Engineer: The target is TrmO, a bacterial enzyme that methylates a modified adenosine in tRNA. The binder is a 72-residue minibinder. These are the sequences, each numbered along its own chain.

Target: MANGAEERRAGINLRVIGRIRTPFIEAPGTPIQSAYAEGSEGNVIVDDVFAEALDDIEGFDRVWLVYWMDRISSFKPHVVPYRDTQERGLFATRSPCRPNPIGMSVVRLLGREGGSLRVADVDILDDTPLLDIKPYVPEFDAHPSAKAGWFEECGVDRRVADGRFHAPEGSKRGGHR

Starting binder: MTEEQRRKAAARIRINELGIEMQRAFNERDDEAFEAAFAEAVQVEEDAELPPGMLMLGAMALYNDYLDRKRQ

Co-folded model of the target and the binder:
Amino acid sequence: MANGAEERRAGINLRVIGRIRTPFIEAPGTPIQSAYAEGSEGNVIVDDVFAEALDDIEGFDRVWLVYWMDRISSFKPHVVPYRDTQERGLFATRSPCRPNPIGMSVVRLLGREGGSLRVADVDILDDTPLLDIKPYVPEFDAHPSAKAGWFEECGVDRRVADGRFHAPEGSKRGGHR
Amino acid sequence: MTEEQRRKAAARIRINELGIEMQRAFNERDDEAFEAAFAEAVQVEEDAELPPGMLMLGAMALYNDYLDRKRQ
């Protein structure tokens, strides 16, 4: 049964609040700040009307960026996730092939100048629309003892999945240790 | 910047380049080039011990489009 009627009744309307600038381009030859590429750095540029909302952010070492992956294709209810040969339900993965291609990344906060945040450990395409920012708070956000489902499968299963790329025979070099 | 930070940044740059190649190879139906670029991207991420981010997750999305097309 289609879920479109429920989606329309919800009436959600998201607003882009800024842009994420990084060295990671979609096409060769685009002149992007090469110094940022070396450090995986970027700038989070918040629209002027929202810039005051960044007050007090500077005390945090890391922030969540919530963004729209506007270059990703259509929804897939099942995907073969990274490091696995088995299809998984989409919501049990972090794949961007979602009904709403929302991305979430924790990045290092290096500094603020007005409506601009300098960040590091960025792995987001340049000119990605920003939807929201939240502070990363380890006591709230880190649960290192939590079960992680299929992400915890033993290394043997992952090594078999990597073999699905049809590496030439003999390319496996004693990875039993 | 530490050696680890530099190594991970270089890996991210390479994965970005490989994603561009994957898109080109996908569009041109060059399966050999596509699979080679994807295999290298996976290896680069593993060697650098990177957690998955938008660059690699985007490559995986394209890989799933590739698998869908091959099933036809």
């Amino acid at each position: 049964m289609a879920n479109g009627a429920e989606e329309r009744r919800a009436g959600i309307n998201l607003r882009v609040i800024g842009r994420i600038r990084t060295p990671f381009i979609e096409a060769p030859g685009t002149p992007i700040q090469s110094a940022y590429a070396e450090g995986s750095e970027g700038n989070v540029i918040v629209d002027d009307v929202f810039a005051e909302a960044l007050d007090d952010i500077e005390g945090f070492d890391r922030v969540w960026l919530v963004y729209w992956m506007d270059r990703i294709s259509s929804f897939k209810p099942h995907v073969v996730p990274y490091r696995d040969t088995q299809e998984r339900g989409l919501f049990a993965t972090r794949s961007p092939c979602r009904p709403n291609p929302i991305g979430m990344s924790v990045v290092r906060l290096l500094g603020r100048e007005g409506g601009s945040l300098r960040v590091a450990d960025v792995d987001i395409l340049d000119d990605t629309p920003l939807l929201d920012i939240k502070p990363y708070v380890p006591e709230f956000d880190a649960h290192p003892s939590a079960k992680a489902g299929w992400f915890e499968e033993c290394g043997v299963d992952r090594r078999v999945a990597d073999g699905r790329f049809h590496a030439p025979e003999g390319s496996k070099r004693g990875g039993h240790r | 910047m530490t050696e680890e930070q530099r190594r991970k940044a270089a890996a991210r740059i390479r994965i970005n380049e490989l994603g561009i190649e994957m898109q080109r190879a996908f569009n041109e139906r060059d399966d050999e080039a596509f699979e080679a670029a994807f295999a290298e991207a996976v290896q680069v991420e593993e060697d650098a011990e990177l957690p998955p981010g938008m660059l690699m997750l985007g490559a995986m999305a394209l890989y799933n489009d590739y698998l869908d097309r091959k099933r036809q």

What does the site look like?

Analyst: Everything here, structures and binding verdicts alike, is computed; none of it is measured. The modelled site has a greasy part, with the target's F24, Y67, M69, I124 and L125, and a more mixed part around Y82, P96 and the charged K76 and E87. Binder helices 1 and 3 do most of the touching. Helix 2 adds E45, which hydrogen-bonds to the target's Y82.

Engineer: The starting design is the current lead, then. The first round pairs V42→F on helix 2 with L55→T on helix 3. V42 has no steady target contact, while L55 packs against the target's F24, D123 and L125. Is predicted binding preserved, improved or reduced?

Analyst: Reduced, and by a large margin in the prediction, so the lead stays. The model finds no dependable placement for this variant, so there are no new contacts to read. One plausible factor is that threonine is smaller and more polar than leucine, a poorer match for F24 and L125, but the two mutations aren't separated.

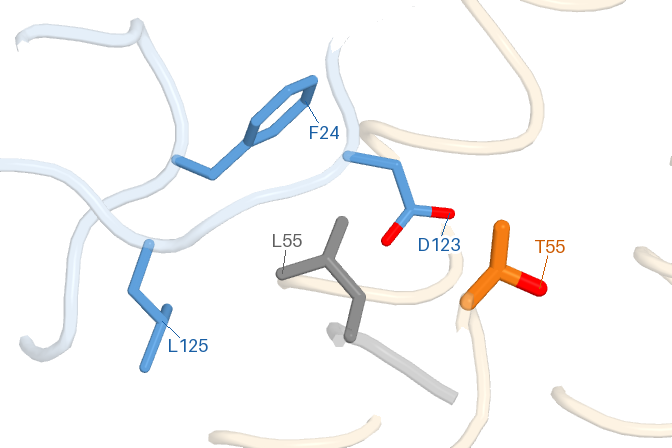
L55→T near the target's F24, D123 and L125, with the old side chain in gray, the new one in orange and the target in blue; the variant is laid onto the earlier design's pose. Each close-up shows one of several predicted models, with close polar atoms joined by dashes; a bond that most other predictions lack is treated as absent in the text.

Engineer: Next, three mutations on helix 3: M54→Y, L55→V and R71→Q. M54 packs on the target's Y67, M69, I124 and L125, and its backbone bonds to that of D123. L55 is as before, and R71 forms a salt bridge with the target's E87. Do these strengthen the predicted binding?

Analyst: No, it is predicted to get much weaker, and the lead is unchanged. Again no trustworthy pose emerges. Glutamine is neutral, so it cannot keep the salt bridge to E87, which may contribute. How much each mutation matters can't be told from the trio.

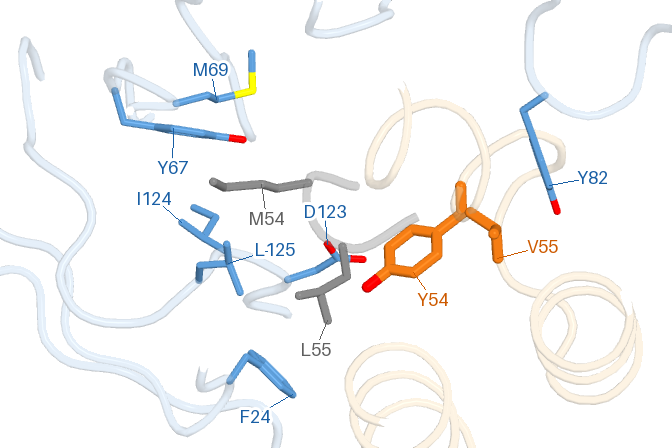
M54→Y and L55→V near the target's Y67, M69, I124 and L125, laid onto the earlier design's pose.

Engineer: Now M54→Q alone, replacing the methionine that sits over Y67, M69, I124 and L125. Is binding lost in the prediction?

Analyst: No, it's preserved, at about the same level, so the lead isn't replaced. Q54 still packs on the target's Y67, M69 and I124, keeps the backbone bond with D123, and gains a hydrogen bond to Y67. That polar contact probably offsets the lost packing on L125.

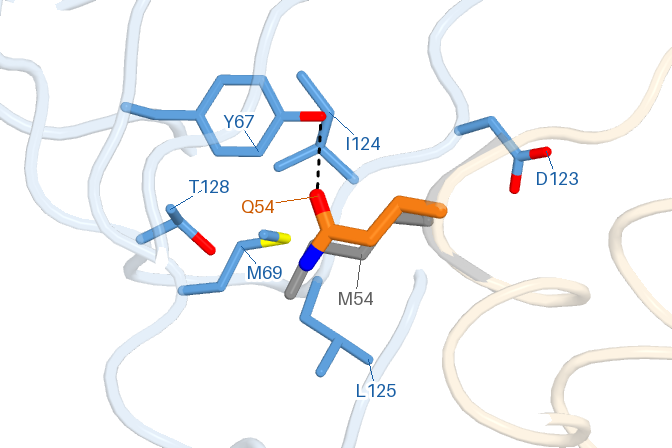
M54→Q near the target's Y67, M69, D123, I124 and L125.

Engineer: The following round changes L57→N, D68→E and R71→Q on helix 3. L57 packs on the target's R94 and P96, D68 pairs with K76, and R71 pairs with E87. Is this variant predicted to be a stronger or weaker binder than the current lead?

Analyst: Weaker, so the starting design remains the lead. The interface isn't modelled with confidence. D68→E keeps its negative charge, whereas R71→Q gives up a positive one opposite E87, a likely cost. N57 may also matter, and the round can't divide the blame.

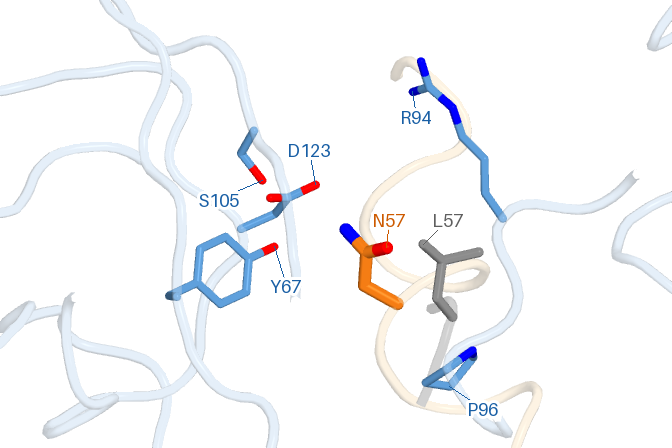
L57→N near the target's R94 and P96.

Engineer: Then R12→F and N16→Y on helix 1, with Y63→D on helix 3. R12 packs on the target's F24, S40, D121 and D123 and hydrogen-bonds to S40. N16 packs on F24 and hydrogen-bonds to the backbone of I25. Y63 only grazes R164 and F165. Do the predictions say this improves or worsens binding?

Analyst: It worsens it, by a wide margin, and nothing is carried forward. The model can't place the variant reliably. Phenylalanine can't replace R12's hydrogen bond or its positive charge near D121 and D123, which may be part of the problem, though three positions change together.

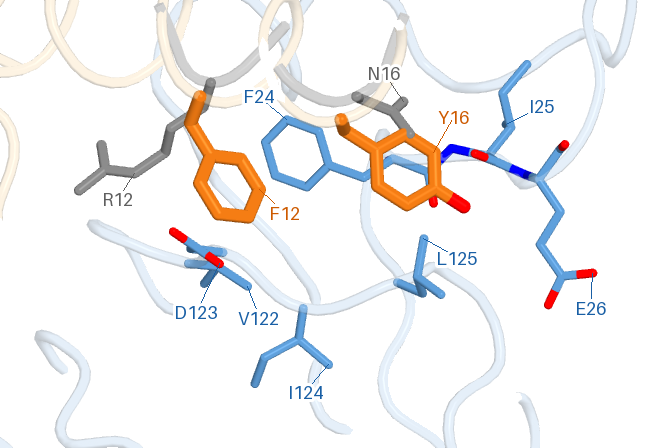
R12→F and N16→Y near the target's F24, I25, E26 and D123, laid onto the earlier design's pose.

Engineer: What about M1→L, R6→V and M54→A? M1 makes slight contact with the target's E38 and G39, R6 has no steady contact, and M54 is the helix 3 residue over Y67 and M69. Is an increase in affinity expected?

Analyst: No; a large decrease is expected, and the lead holds. No convincing pose comes out. Alanine is far smaller than methionine, so it probably fills less of the space beside Y67, M69 and L125. That is only an inference, since M54→A isn't tested alone.

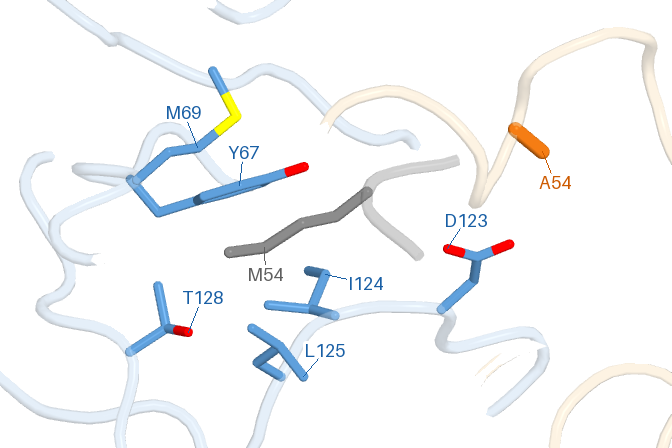
M54→A near the target's Y67, M69, I124 and L125, laid onto the earlier design's pose.

Engineer: Helix 3 again: L55→K with R71→A. L55 packs on F24, D123 and L125, and R71 pairs with E87. Is predicted binding preserved, improved or reduced?

Analyst: Reduced, again heavily, so the lead stays put. The pose is too uncertain to give contacts. Lysine brings a charge to a spot where leucine packs against F24 and L125, a likely mismatch, while alanine drops the salt bridge to E87. The two effects can't be split.

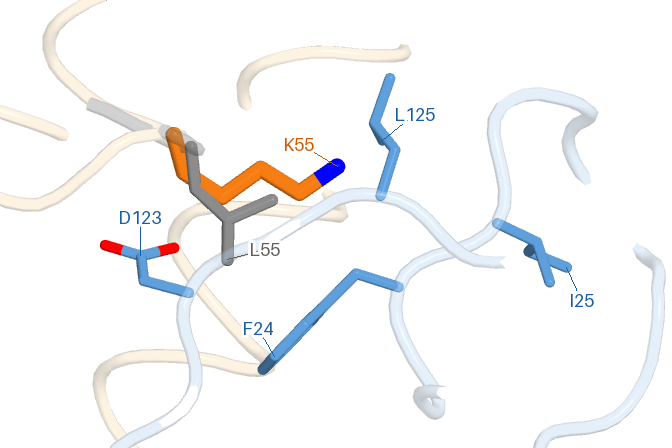
L55→K near the target's F24, I25, D123 and L125.

Engineer: Now E46→L on helix 2 and G58→Y on helix 3. E46 lightly touches the target's Y82 and R83, and G58 lightly touches P96. Does the pair strengthen the predicted binding?

Analyst: Yes, it is predicted to strengthen it, and both mutations go into the current lead. Y58 now packs on the target's M69, R71, I72 and L125 and hydrogen-bonds to the backbone of D70 and R71. L46 packs on R83. The likely reason is that tyrosine offers a large aromatic side chain where glycine has none, but the gain belongs to the pair.

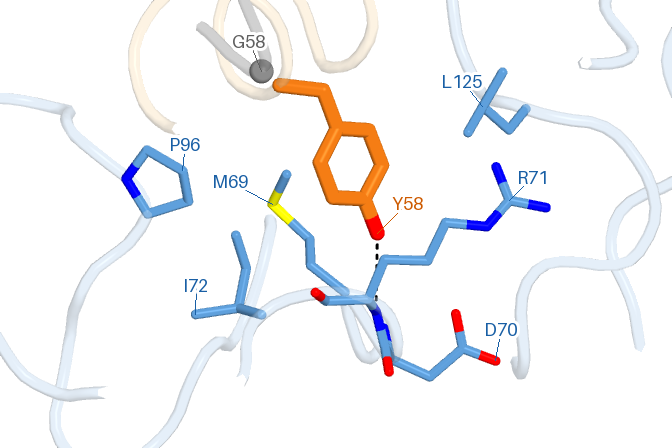
G58→Y near the target's M69, D70, R71, I72 and L125.

Engineer: From that lead, the next round is M1→L, A39→K and P51→N. M1 packs on the target's E38, A39 has no steady contact, and P51 just reaches D123. Is predicted binding lost?

Analyst: No, it's preserved, roughly level with the lead, which isn't replaced. L1 makes only light contact with E38 and G39, K39 finds no steady partner, and N51 touches D123 as slightly as proline did. These positions probably contribute little, which would fit the flat result.

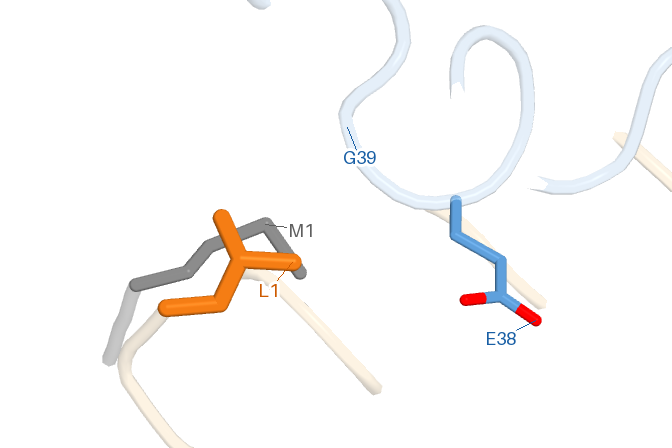
M1→L near the target's E38 and G39.

Engineer: R12→F returns, this time with Y63→K. R12 still packs on F24, S40, D121 and D123 and hydrogen-bonds to S40, and Y63 now packs on the target's V80. Is the variant predicted to be stronger or weaker than the current lead?

Analyst: Weaker, so R12 and Y63 stay. F12 packs well, on F24, S40, D121, V122 and D123, but has no hydrogen bond to S40. K63 loses V80 and merely brushes F165. Losing R12's polar contact is a plausible cost, even though the binder's K8 gains a salt bridge with D121.

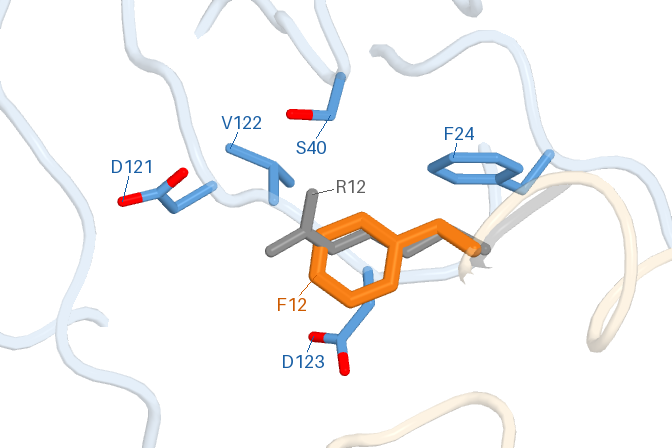
R12→F near the target's F24, S40, D121, V122 and D123.

Engineer: A single mutation on helix 1 now, N16→F. N16 packs on the target's F24 and hydrogen-bonds to the backbone of I25. Do the predictions say it improves or worsens binding?

Analyst: It improves it, and F16 joins the current lead. The new side chain packs on F24, I25, E26, I32 and L125. A larger, nonpolar aromatic ring probably suits this mostly greasy pocket better, enough to outweigh the lost hydrogen bond. Because the mutation stands alone, the predicted gain can be assigned to it.

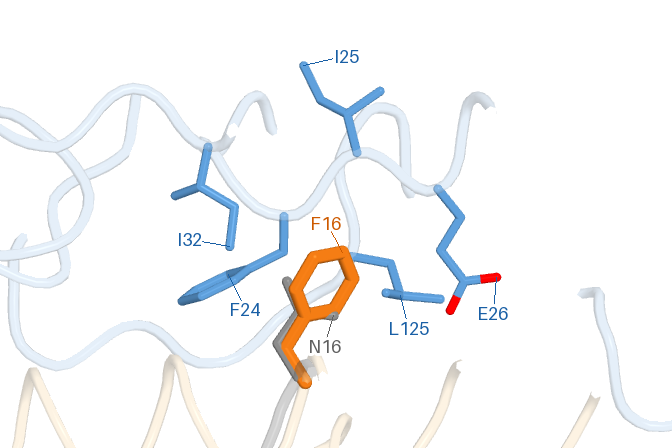
N16→F near the target's F24, I25, E26, I32 and L125.

Engineer: The next variant combines R12→K, F16→N and L55→I. In the lead, R12 hydrogen-bonds to S40 and forms a salt bridge with D121, F16 has the contacts just described, and L55 packs on F24, D123 and L125, with a backbone bond to D123. Is an increase in affinity expected?

Analyst: No; a large decrease is expected, and all three residues stay as they were. The pose shifts. K12 keeps the hydrogen bond to S40 but not the salt bridge. N16 is back to F24 and the backbone of I25, and I55 loses L125 and the backbone bond. The smaller, polar N16 probably hurts, given the previous round, but it needn't explain the whole drop.

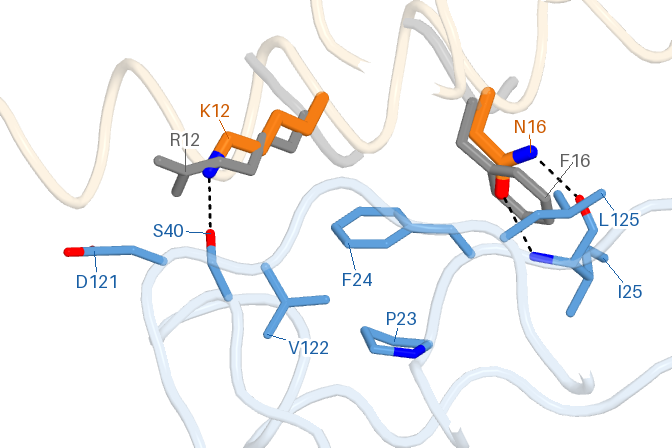
R12→K and F16→N near the target's F24, I25, S40 and D121.

Engineer: Then F38→N and D47→G on helix 2, with P51→N in the loop. F38 packs on the target's Y82, D47 has no steady contact, and P51 barely meets D123. Is predicted binding preserved, improved or reduced?

Analyst: Preserved, about equal, so the lead is kept. N38 only skims Y82, G47 lightly meets F165, and N51 behaves like proline. The contacts alone don't show why losing the F38 packing costs so little.

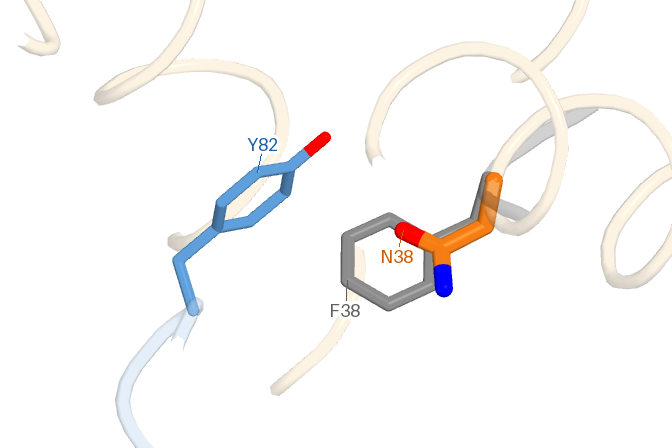
F38→N near the target's Y82.

Engineer: M54→Q comes back, now with L57→E and M60→E. M54 packs on Y67, M69, I124, L125 and T128, L57 on R94 and P96, and M60 on P81 and Y82. Does this trio strengthen the predicted binding?

Analyst: Yes, it is predicted to bind better, and all three enter the current lead. Q54 packs on Y67, M69 and I124 and hydrogen-bonds to T128 and the backbone of L125. E57 keeps P96 but not R94. E60 packs on P81, Y82 and S95 and hydrogen-bonds to the backbone of Y82. The new polar contacts are the likely reason. M54→Q alone was neutral in the starting design, so the credit stays with the group.

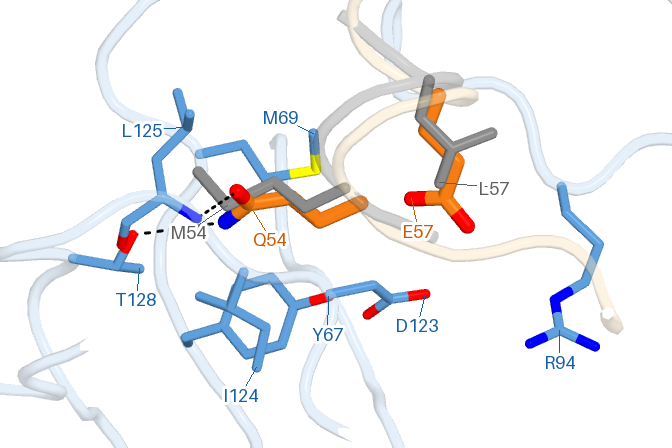
M54→Q and L57→E near the target's Y67, M69, R94, L125 and T128.

Engineer: And F16→E, E45→D and L55→F? F16 packs on F24, I25, E26, I32 and L125. E45 packs on and hydrogen-bonds to Y82 and pairs with R83. L55 packs on F24, D123 and L125. Is predicted binding lost?

Analyst: Yes, it declines sharply in the prediction, so the lead stands. E16 reaches only F24, D45 keeps R83 but loses the hydrogen bond to Y82, and F55 packs broadly yet loses the backbone bond to D123. A negative charge in F16's greasy pocket, close to the target's own E26, is a likely problem, though not a proven sole cause.

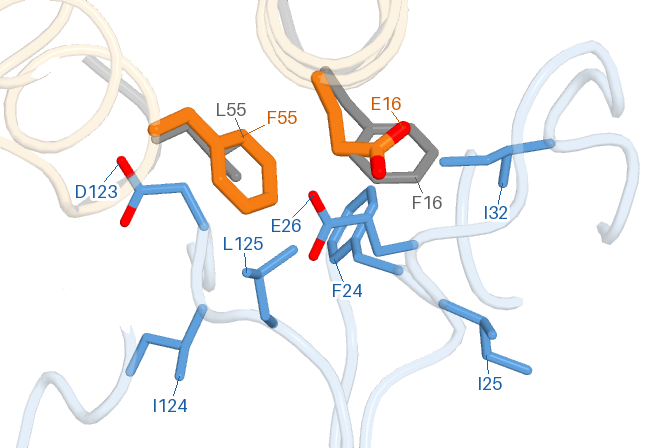
F16→E and L55→F near the target's F24, I25, E26, I32, D123 and L125.

Engineer: Which design is best overall?

Analyst: The lead that carries N16→F, E46→L, M54→Q, L57→E, G58→Y and M60→E. It is predicted to be far better than the starting design, with a confidently modelled interface. Whether it really binds is unknown.

Best design: MTEEQRRKAAARIRIFELGIEMQRAFNERDDEAFEAAFAEAVQVELDAELPPGQLMEYAEALYNDYLDRKRQ

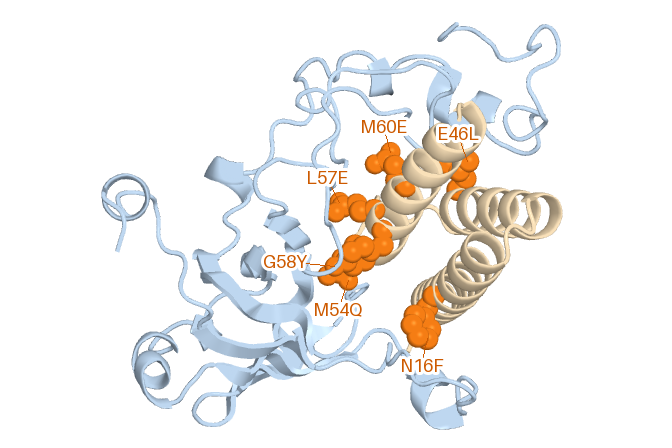
The whole complex, with the target in pale blue, the binder in pale orange and the side chains that differ from the start as orange spheres.

Engineer: So what does this target want from a binder?

Analyst: The predictions most clearly favor a large, nonpolar aromatic at position 16, against F24, I25, I32 and L125. Phenylalanine beats asparagine there on its own, and glutamate appears only in a sharply worse group. Next to it, keep leucine at 55: threonine, valine, lysine, isoleucine and phenylalanine all sit in losing groups, though none is tested alone. Arginine at 12 also looks worth keeping, for S40 and D121, with the same caution about phenylalanine and lysine.

On helix 3, tyrosine at 58 is favored together with leucine at 46. Position 54 accepts methionine or glutamine, and glutamine does well alongside glutamates at 57 and 60, where polar ends can meet T128 and the backbone of L125 and Y82. Acidic residues at 65 and 68 pair with the target's K76, and E45 serves Y82 and R83.

What to avoid is charge in the greasy pocket around F24, and trading away several anchors at once. Positions 1, 39, 47 and 51 seem to matter little, so effort is better spent elsewhere.